# Side-chain edits in a minibinder against a Bacillales DUF1806 protein

The target was a DUF1806 family protein from Bacillales, possibly a single domain of it.

Target sequence: MFRVILSIGGTDVKAIQPDHIQHYLDSHVATPLFVHVETTNGAYATHNDPDFHNAGMFIRNAKIEYSIGQIKGNGPYRVGLKLDHGWLYVEGLTDYEMHEEQLLLAGHDRLGRLACALHIDIKPLPQGASEVENQ

Starting sequence of the 75-residue helical minibinder: MFKSLSERLEELAERRPEMAFHVPLALFHVKRSARVSGASMSNDEVTAEAIRLLIEYFSGKDPEYVRVLREVLAS

In silico complex, binder last:
Amino acid sequence: MFRVILSIGGTDVKAIQPDHIQHYLDSHVATPLFVHVETTNGAYATHNDPDFHNAGMFIRNAKIEYSIGQIKGNGPYRVGLKLDHGWLYVEGLTDYEMHEEQLLLAGHDRLGRLACALHIDIKPLPQGASEVENQ
Amino acid sequence: MFKSLSERLEELAERRPEMAFHVPLALFHVKRSARVSGASMSNDEVTAEAIRLLIEYFSGKDPEYVRVLREVLAS
Repeated sequence: MFRVILSIGGTDVKAIQPDHIQHYLDSHVATPLFVHVETTNGAYATHNDPDFHNAGMFIRNAKIEYSIGQIKGNGPYRVGLKLDHGWLYVEGLTDYEMHEEQLLLAGHDRLGRLACALHIDIKPLPQGASEVENQ
Repeated sequence: MFKSLSERLEELAERRPEMAFHVPLALFHVKRSARVSGASMSNDEVTAEAIRLLIEYFSGKDPEYVRVLREVLAS
């Protein structure tokens, strides 16, 4: 039995509407969630800039709970999640897609290059053909 | 037994950990690009373009992913 992939199909990708994001964050306070964060450094955009400094940050499929979720800014936006000890922040966010309990946020620069992404869901991302369930 | 391009991409994403994140993100990126440019794209067109971007992304990173993505796109 294969796990069904996380699908954001059928929904539109929109410029961030902070009230919609804030509502999602408020409704998931104290809820076990899985977050995936990457800096993408221009992923999926072709550029050959030898001066482009490539640095990255990754949080993959981490289970969290937060007591406070906030979106701030006036474009681009920052999402902050107050964890038991500390905060998780993702800045530079410009667009979103939401489907059921899944929220995918991403930041695009003025040239349309993808810079960062934050995915939140009540279910973890598939780990692939897991050793437990595969085959 | 008949599978759409989208269904085949979803199956790949379920079997490969990096694909589980990058498939929805590539689809997101294509849809956002279409919106910003005013283009109208069918689900199949979005899916095909997302696969092309994933091939580009994994080029030089993981030749096995490039191979399987090319197989999905060619069928």

The site lay across target strands bearing nonpolar L104, A106 and A117, histidines H36 and H108, and acidic D95 and E97. Around them were the target's N-terminal segment and loops carrying Y44 and L125–G128. The binder met this surface mainly with helix 2, flanked by helices 1 and 3.

All structures and outcomes here were computed rather than measured, with effects on binding inferred from how the modelled interfaces scored. Each mutant was made from the working design, the best design up to that point, and compared with it.

## 1. E14→R and R16→N

Binder E14, in helix 1, rested against target R3 and V4, while loop residue R16 had no stable target contact. The pair was predicted to be tolerated, and the working design was kept. R14 touched target F2 instead, N16 remained free, and binder K31 lost its hydrogen bond to the target's T11 backbone. The charge at position 14 appeared to matter little.

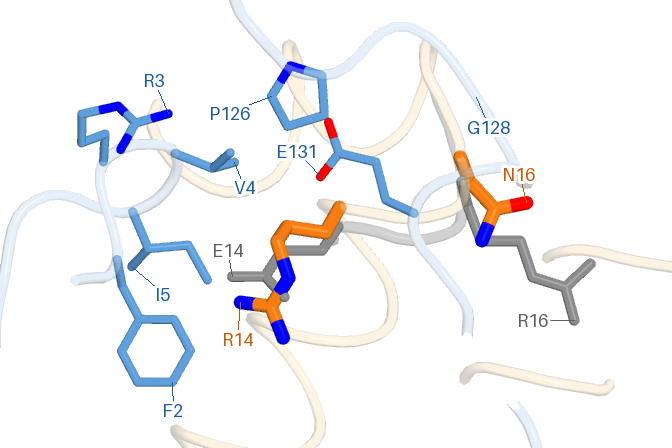
E14→R and R16→N near target F2, R3 and V4, with old side chains in gray, new ones in orange and target residues in blue. These views use one predicted model apiece and draw its polar contacts as dashes; the discussion ignores those that don't recur across predictions.

## 2. P17→L and F21→Q

In binder helix 2, P17 lay against target Q127 and G128, and F21 against H36 and L125. This mutant ranked lower and was dropped. L17 met target N61, L125 and Q127, while Q21 kept H36, left L125 and hydrogen-bonded to R60. New contacts, here and elsewhere, may not have repaid the loss of nonpolar packing at 21, although the proline edit could also have contributed.

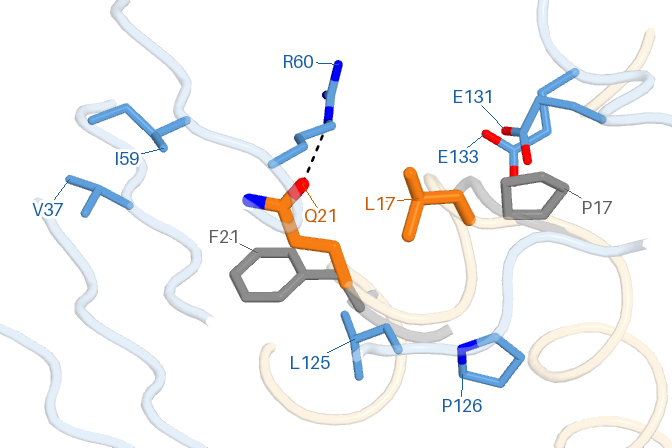
P17→L and F21→Q with target R60, L125 and P126.

## 3. R35→L and E56→L

Binder R35, in helix 2, formed a salt bridge with target D95, hydrogen-bonded to the V13 backbone and touched K14; E56 in helix 3 had no regular partner. Computed binding went down sharply, and the complex could not be modelled reliably. Leucine cannot supply arginine's polar bonds, making R35→L the likelier cause, though it was not tested alone.

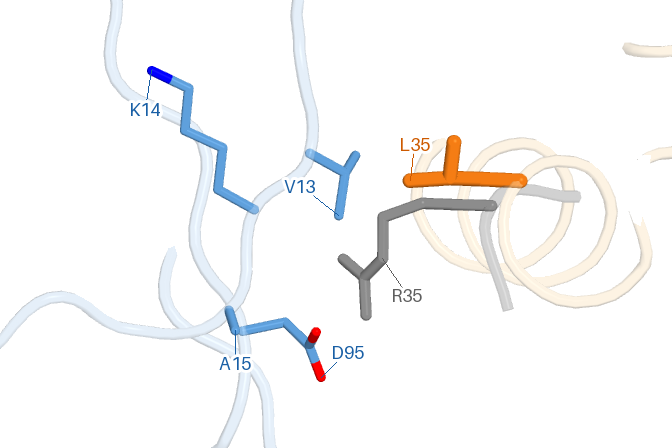
R35→L with target V13, K14, A15 and D95.

## 4. E14→K and L53→Q

Binder E14 contacted target R3 and V4, and L53 in helix 3 leaned on target Y44. The ranking hardly moved, and neither edit was kept. K14 only grazed target F2, P126 and G128, as Q53 did Y44, suggesting that the original contacts contributed little.

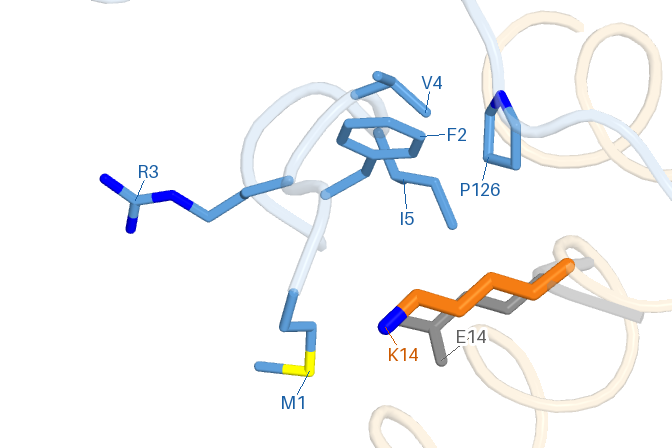
E14→K with target F2, R3, V4 and P126.

## 5. E10→Q and F21→M

Binder E10, in helix 1, touched target I5, while F21 sat against H36 and L125. Together the edits were predicted to be advantageous, and the mutant became the working design. Q10 spread across target F2, V4 and I5, and M21 retained H36 and L125. A neutral amide may have suited the largely nonpolar N-terminal stretch, or flexible methionine may have fitted better than a ring; the effects were not separated.

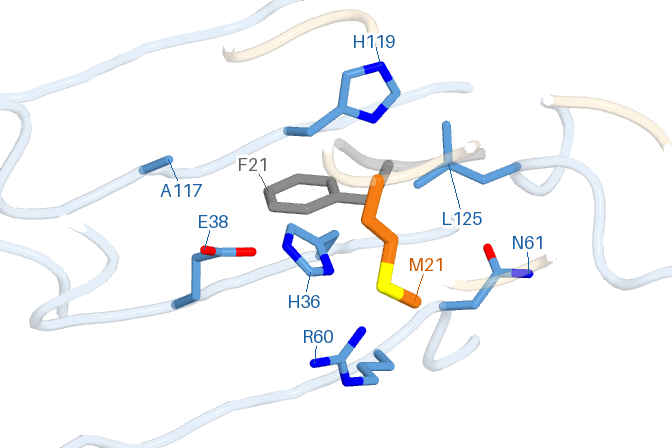
F21→M with target H36, H119 and L125.

## 6. Q10→D

The binder's new Q10 lay along target F2, V4 and I5. With aspartate there, computed binding went down, so glutamine stayed. D10 made only marginal contact with target R3, V4 and I5, and binder A20 lost target P126. The shorter, charged side chain probably reached this segment less well.

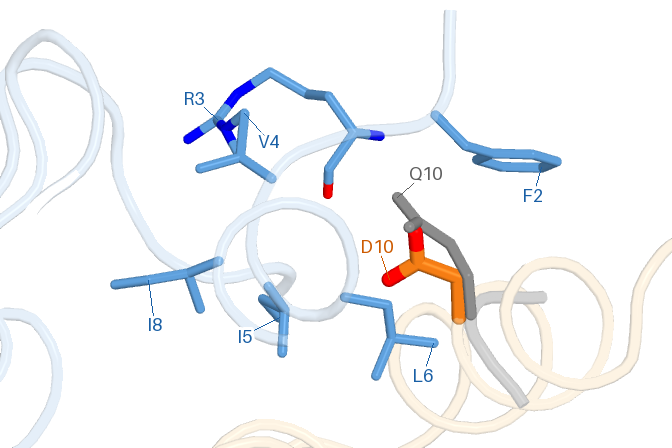
Q10→D with target F2, R3, V4 and I5.

## 7. E18→W

Binder E18, early in helix 2, only brushed target R60. The edit was predicted to be damaging and was discarded. W18 merely skimmed target R60 and E131. Losing a loose charge attraction may have mattered, but these faint contacts did not clearly explain the result.

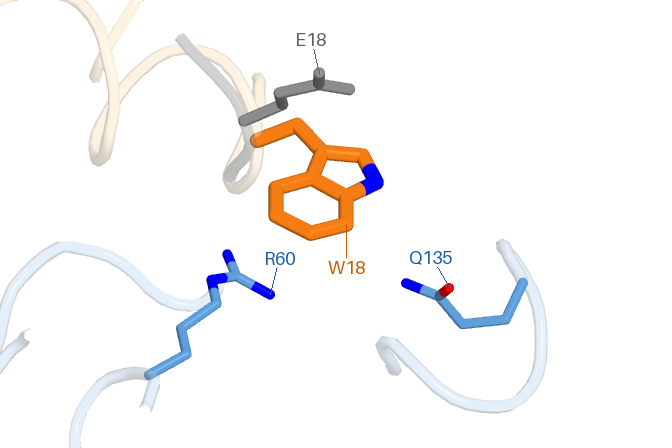
E18→W with target R60 and Q135.

## 8. K31→Y

Binder K31, in helix 2, formed a salt bridge with target E97, hydrogen-bonded to the S7 and T11 backbones and touched V13. The mutant ranked far lower, with no dependable placement on the target. A bulky, neutral ring presumably could not replace a charged amine linking the acidic strand to the N-terminal segment.

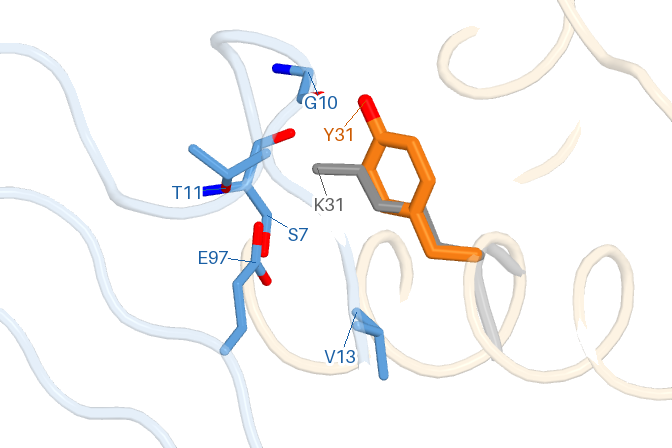
K31→Y overlaid on the working design's pose, with target S7, T11, V13 and E97.

## 9. K31→I and R32→K

Binder K31, the partner of target E97, was edited along with R32, which formed a salt bridge with target D95 and lay against V13 and H108. The combination was predicted to be severely damaging, and the binding arrangement became uncertain. Isoleucine removed the amine at 31, while lysine kept the charge at 32 with less reach and fewer hydrogen-bond donors. Either could have been responsible.

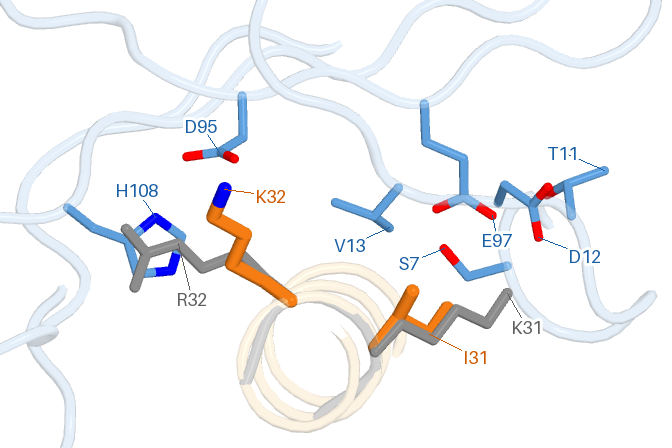
K31→I and R32→K overlaid on the working design's pose, with target V13, D95, E97 and H108.

## 10. M1→G and E56→N

Neither binder M1, in a loop, nor E56, in helix 3, consistently touched the target. Computed binding was essentially unchanged, and the working design stood. Both replacements also stayed clear of the target, which probably explained the result, although binder Q10 lost contact with target F2.

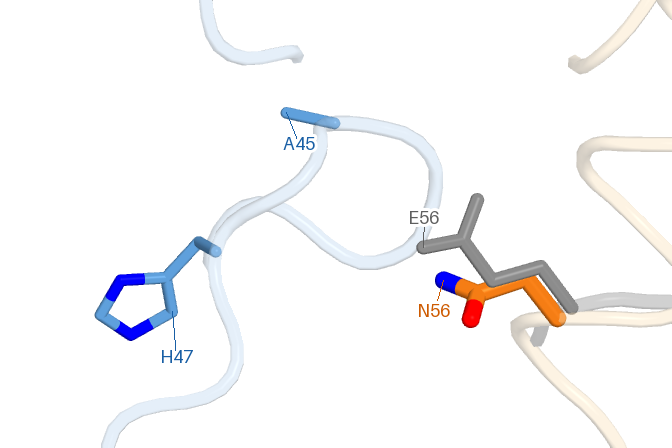
E56→N with target A45 and H47.

## 11. Q10→E and P24→R

Binder Q10 contacted target F2, V4 and I5, and P24, within helix 2, also touched I5. The mutant ranked about level and was not adopted. E10 formed a salt bridge with target R3 and touched L6. R24 paired with target E97, hydrogen-bonded to Q102 and lay against L6 and L104. The edits may have offset each other, or the new salt bridges may have added little.

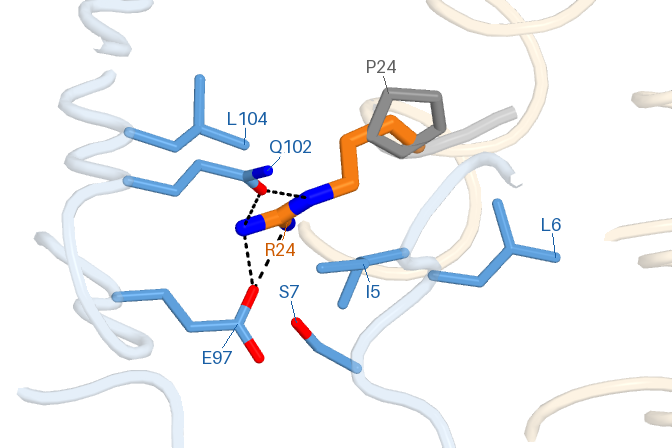
P24→R with target L6, E97, Q102 and L104.

## 12. F28→G

Binder F28, in the middle of helix 2, nestled among target V13, D95, Y96, E97, L104, A106 and H108. Computed binding went down steeply with glycine, and no trustworthy complex emerged. Removing the ring probably emptied the centre of the interface, and glycine may also have loosened the helix.

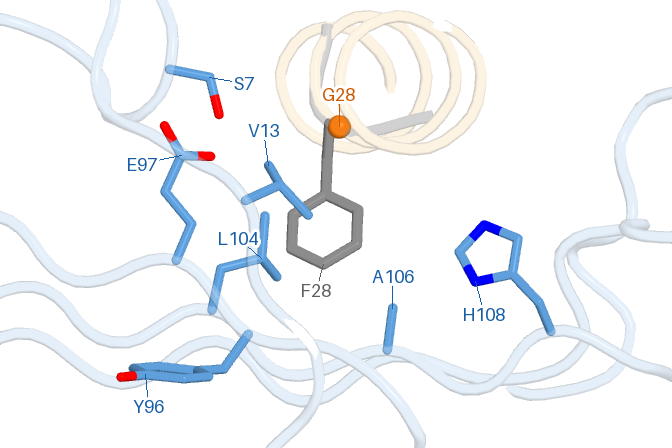
F28→G overlaid on the working design's pose, with target V13, L104, A106 and H108.

## 13. L25→W and R32→M

In binder helix 2, L25 fitted against target E38, L104, L114 and A117, while R32 paired with D95. These edits were predicted to be highly damaging, leaving the binder's position unresolved. Tryptophan may have been too large for the leucine's space, and methionine could not form the salt bridge. Their shares of the loss were unknown.

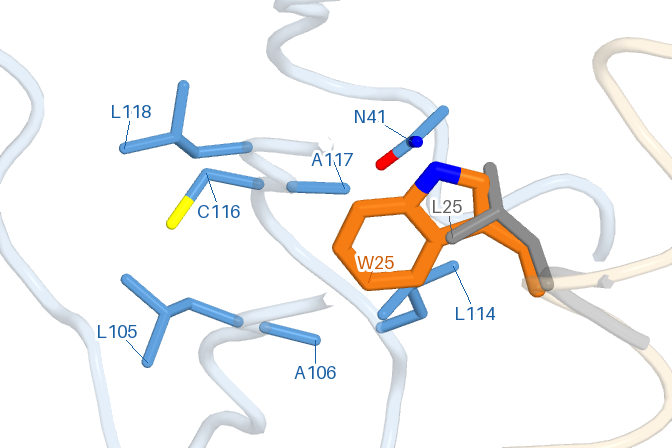
L25→W overlaid on the working design's pose, with target A106, L114 and A117.

## 14. P24→K and D62→N

Binder P24 touched target I5, whereas loop residue D62 had no lasting contact. Computed binding went up, and both edits entered the working design. K24 hydrogen-bonded to target Q102 and the I5 backbone. In helix 1, S6 met target I8, A13 met L6, and Q10 bonded to the V4 backbone, although contacts with target F2, L114 and P126 were lost. Lysine plausibly helped secure the target's N-terminal segment, but an indirect contribution from N62, still off the interface, could not be excluded.

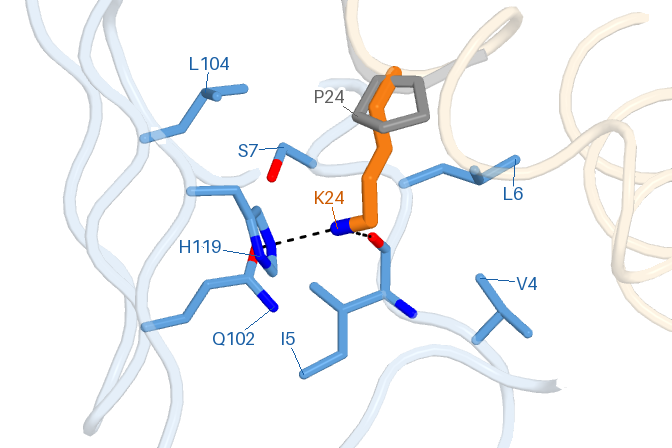
P24→K with target I5, L6 and Q102.

## 15. K61→R

Binder K61 sat in a loop without a steady target partner. Arginine was predicted to be tolerated but was not carried forward. It just reached target H47, while binder L53 lost target Y44. A conservative edit at the rim apparently had little to offer.

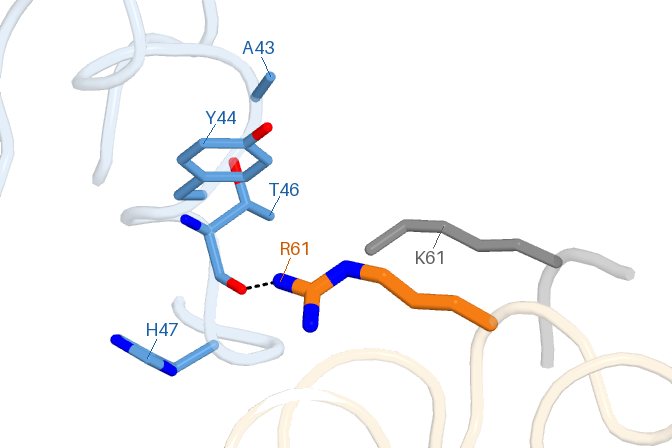
K61→R with target Y44 and H47.

## 16. A20→V

Binder A20, in helix 2, touched target V4. The valine mutant ranked higher and became the working design. V20 spanned target V4 and P126, while binder K24 gained target H119 and L25 regained L114. The added methyl groups probably filled a small nonpolar gap between the target's loops.

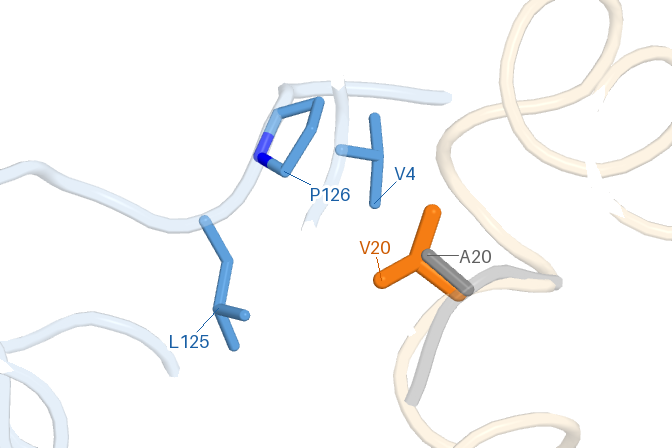
A20→V with target V4, L125 and P126.

## 17. R32→I

Binder R32 lay against target V13 and H108 and formed a salt bridge with D95. This single edit was predicted to be strongly damaging. I32 still touched D95 and H108 but lacked the salt bridge and the V13 contact. Binder F28 and H29 also lost their packing and hydrogen bond, respectively, with target H108, and L25 lost E38. Arginine thus seemed both to complement D95 and to keep its neighbours seated.

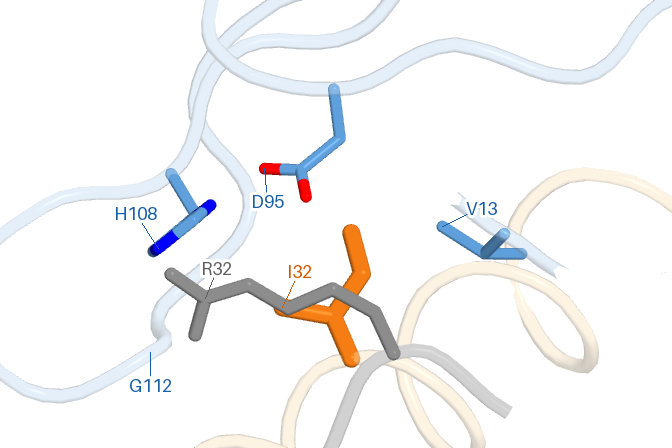
R32→I with target V13, D95 and H108.

## 18. F28→D

The ring of binder F28 covered target L104, A106 and the D95–E97 stretch. Aspartate ranked far lower and was rejected. D28 touched target V13 and hydrogen-bonded to H108, but placed its negative charge near D95. The binder shifted, gaining some contacts through E18 and M21 while losing others through Q10, P17 and V20. As with glycine, loss of the ring was the likely cause, here perhaps compounded by repulsion.

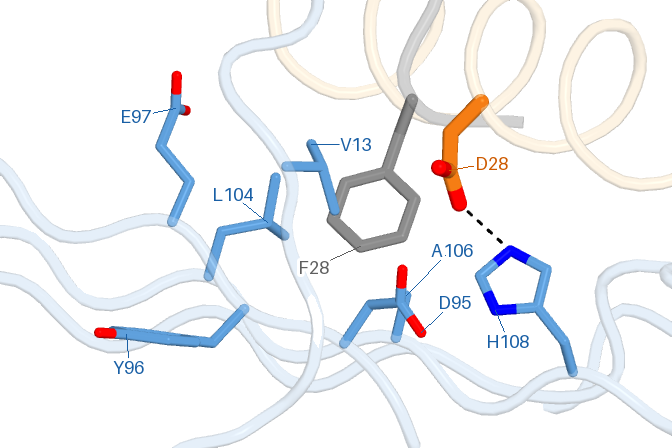
F28→D with target V13, D95, E97 and H108.

## The final design and what the target favors

The best design was mutant 16, carrying E10→Q, A20→V, F21→M, P24→K and D62→N. It ranked far higher than the start, and its interface was predicted with confidence.

Final sequence: MFKSLSERLQELAERRPEMVMHVKLALFHVKRSARVSGASMSNDEVTAEAIRLLIEYFSGKNPEYVRVLREVLAS

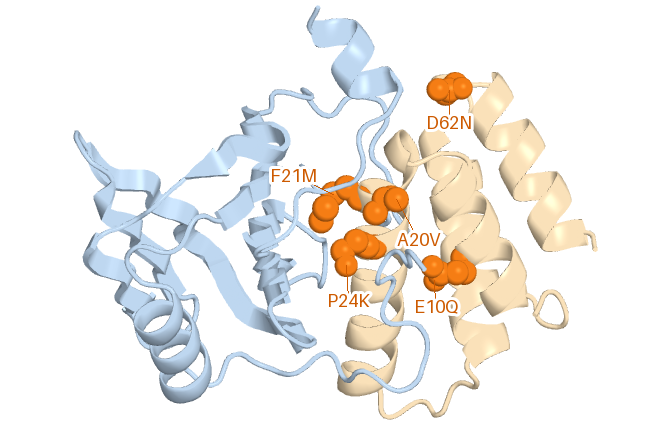
The final complex, with the target in pale blue, the binder in pale orange and side chains that differ from the start as orange spheres.

The predictions favor a binder whose helix 2 lays nonpolar side chains on the target's strands and presents positive charges to its acids. Aromatic F28 and the pairing of R32 with target D95 had direct support from single edits, as did K31 beside target E97. Arginine at 35 and a moderately sized nonpolar residue at 25 also appeared important, though only from paired edits.

Around this core, the models favor a small branched nonpolar residue at 20, between target V4 and P126. With less certain individual credit, they favor glutamine at 10 and lysine at 24 for bonding to the target's N-terminal backbone, and methionine at 21 against target H36 and L125.

They disfavor removing the central ring or the basic side chains, placing aspartate at 10 or 28 or tryptophan at 18, and possibly a polar residue at 21 or a bulky one at 25. Peripheral edits at 1, 14, 16, 53, 56 and 61 brought no computed gain.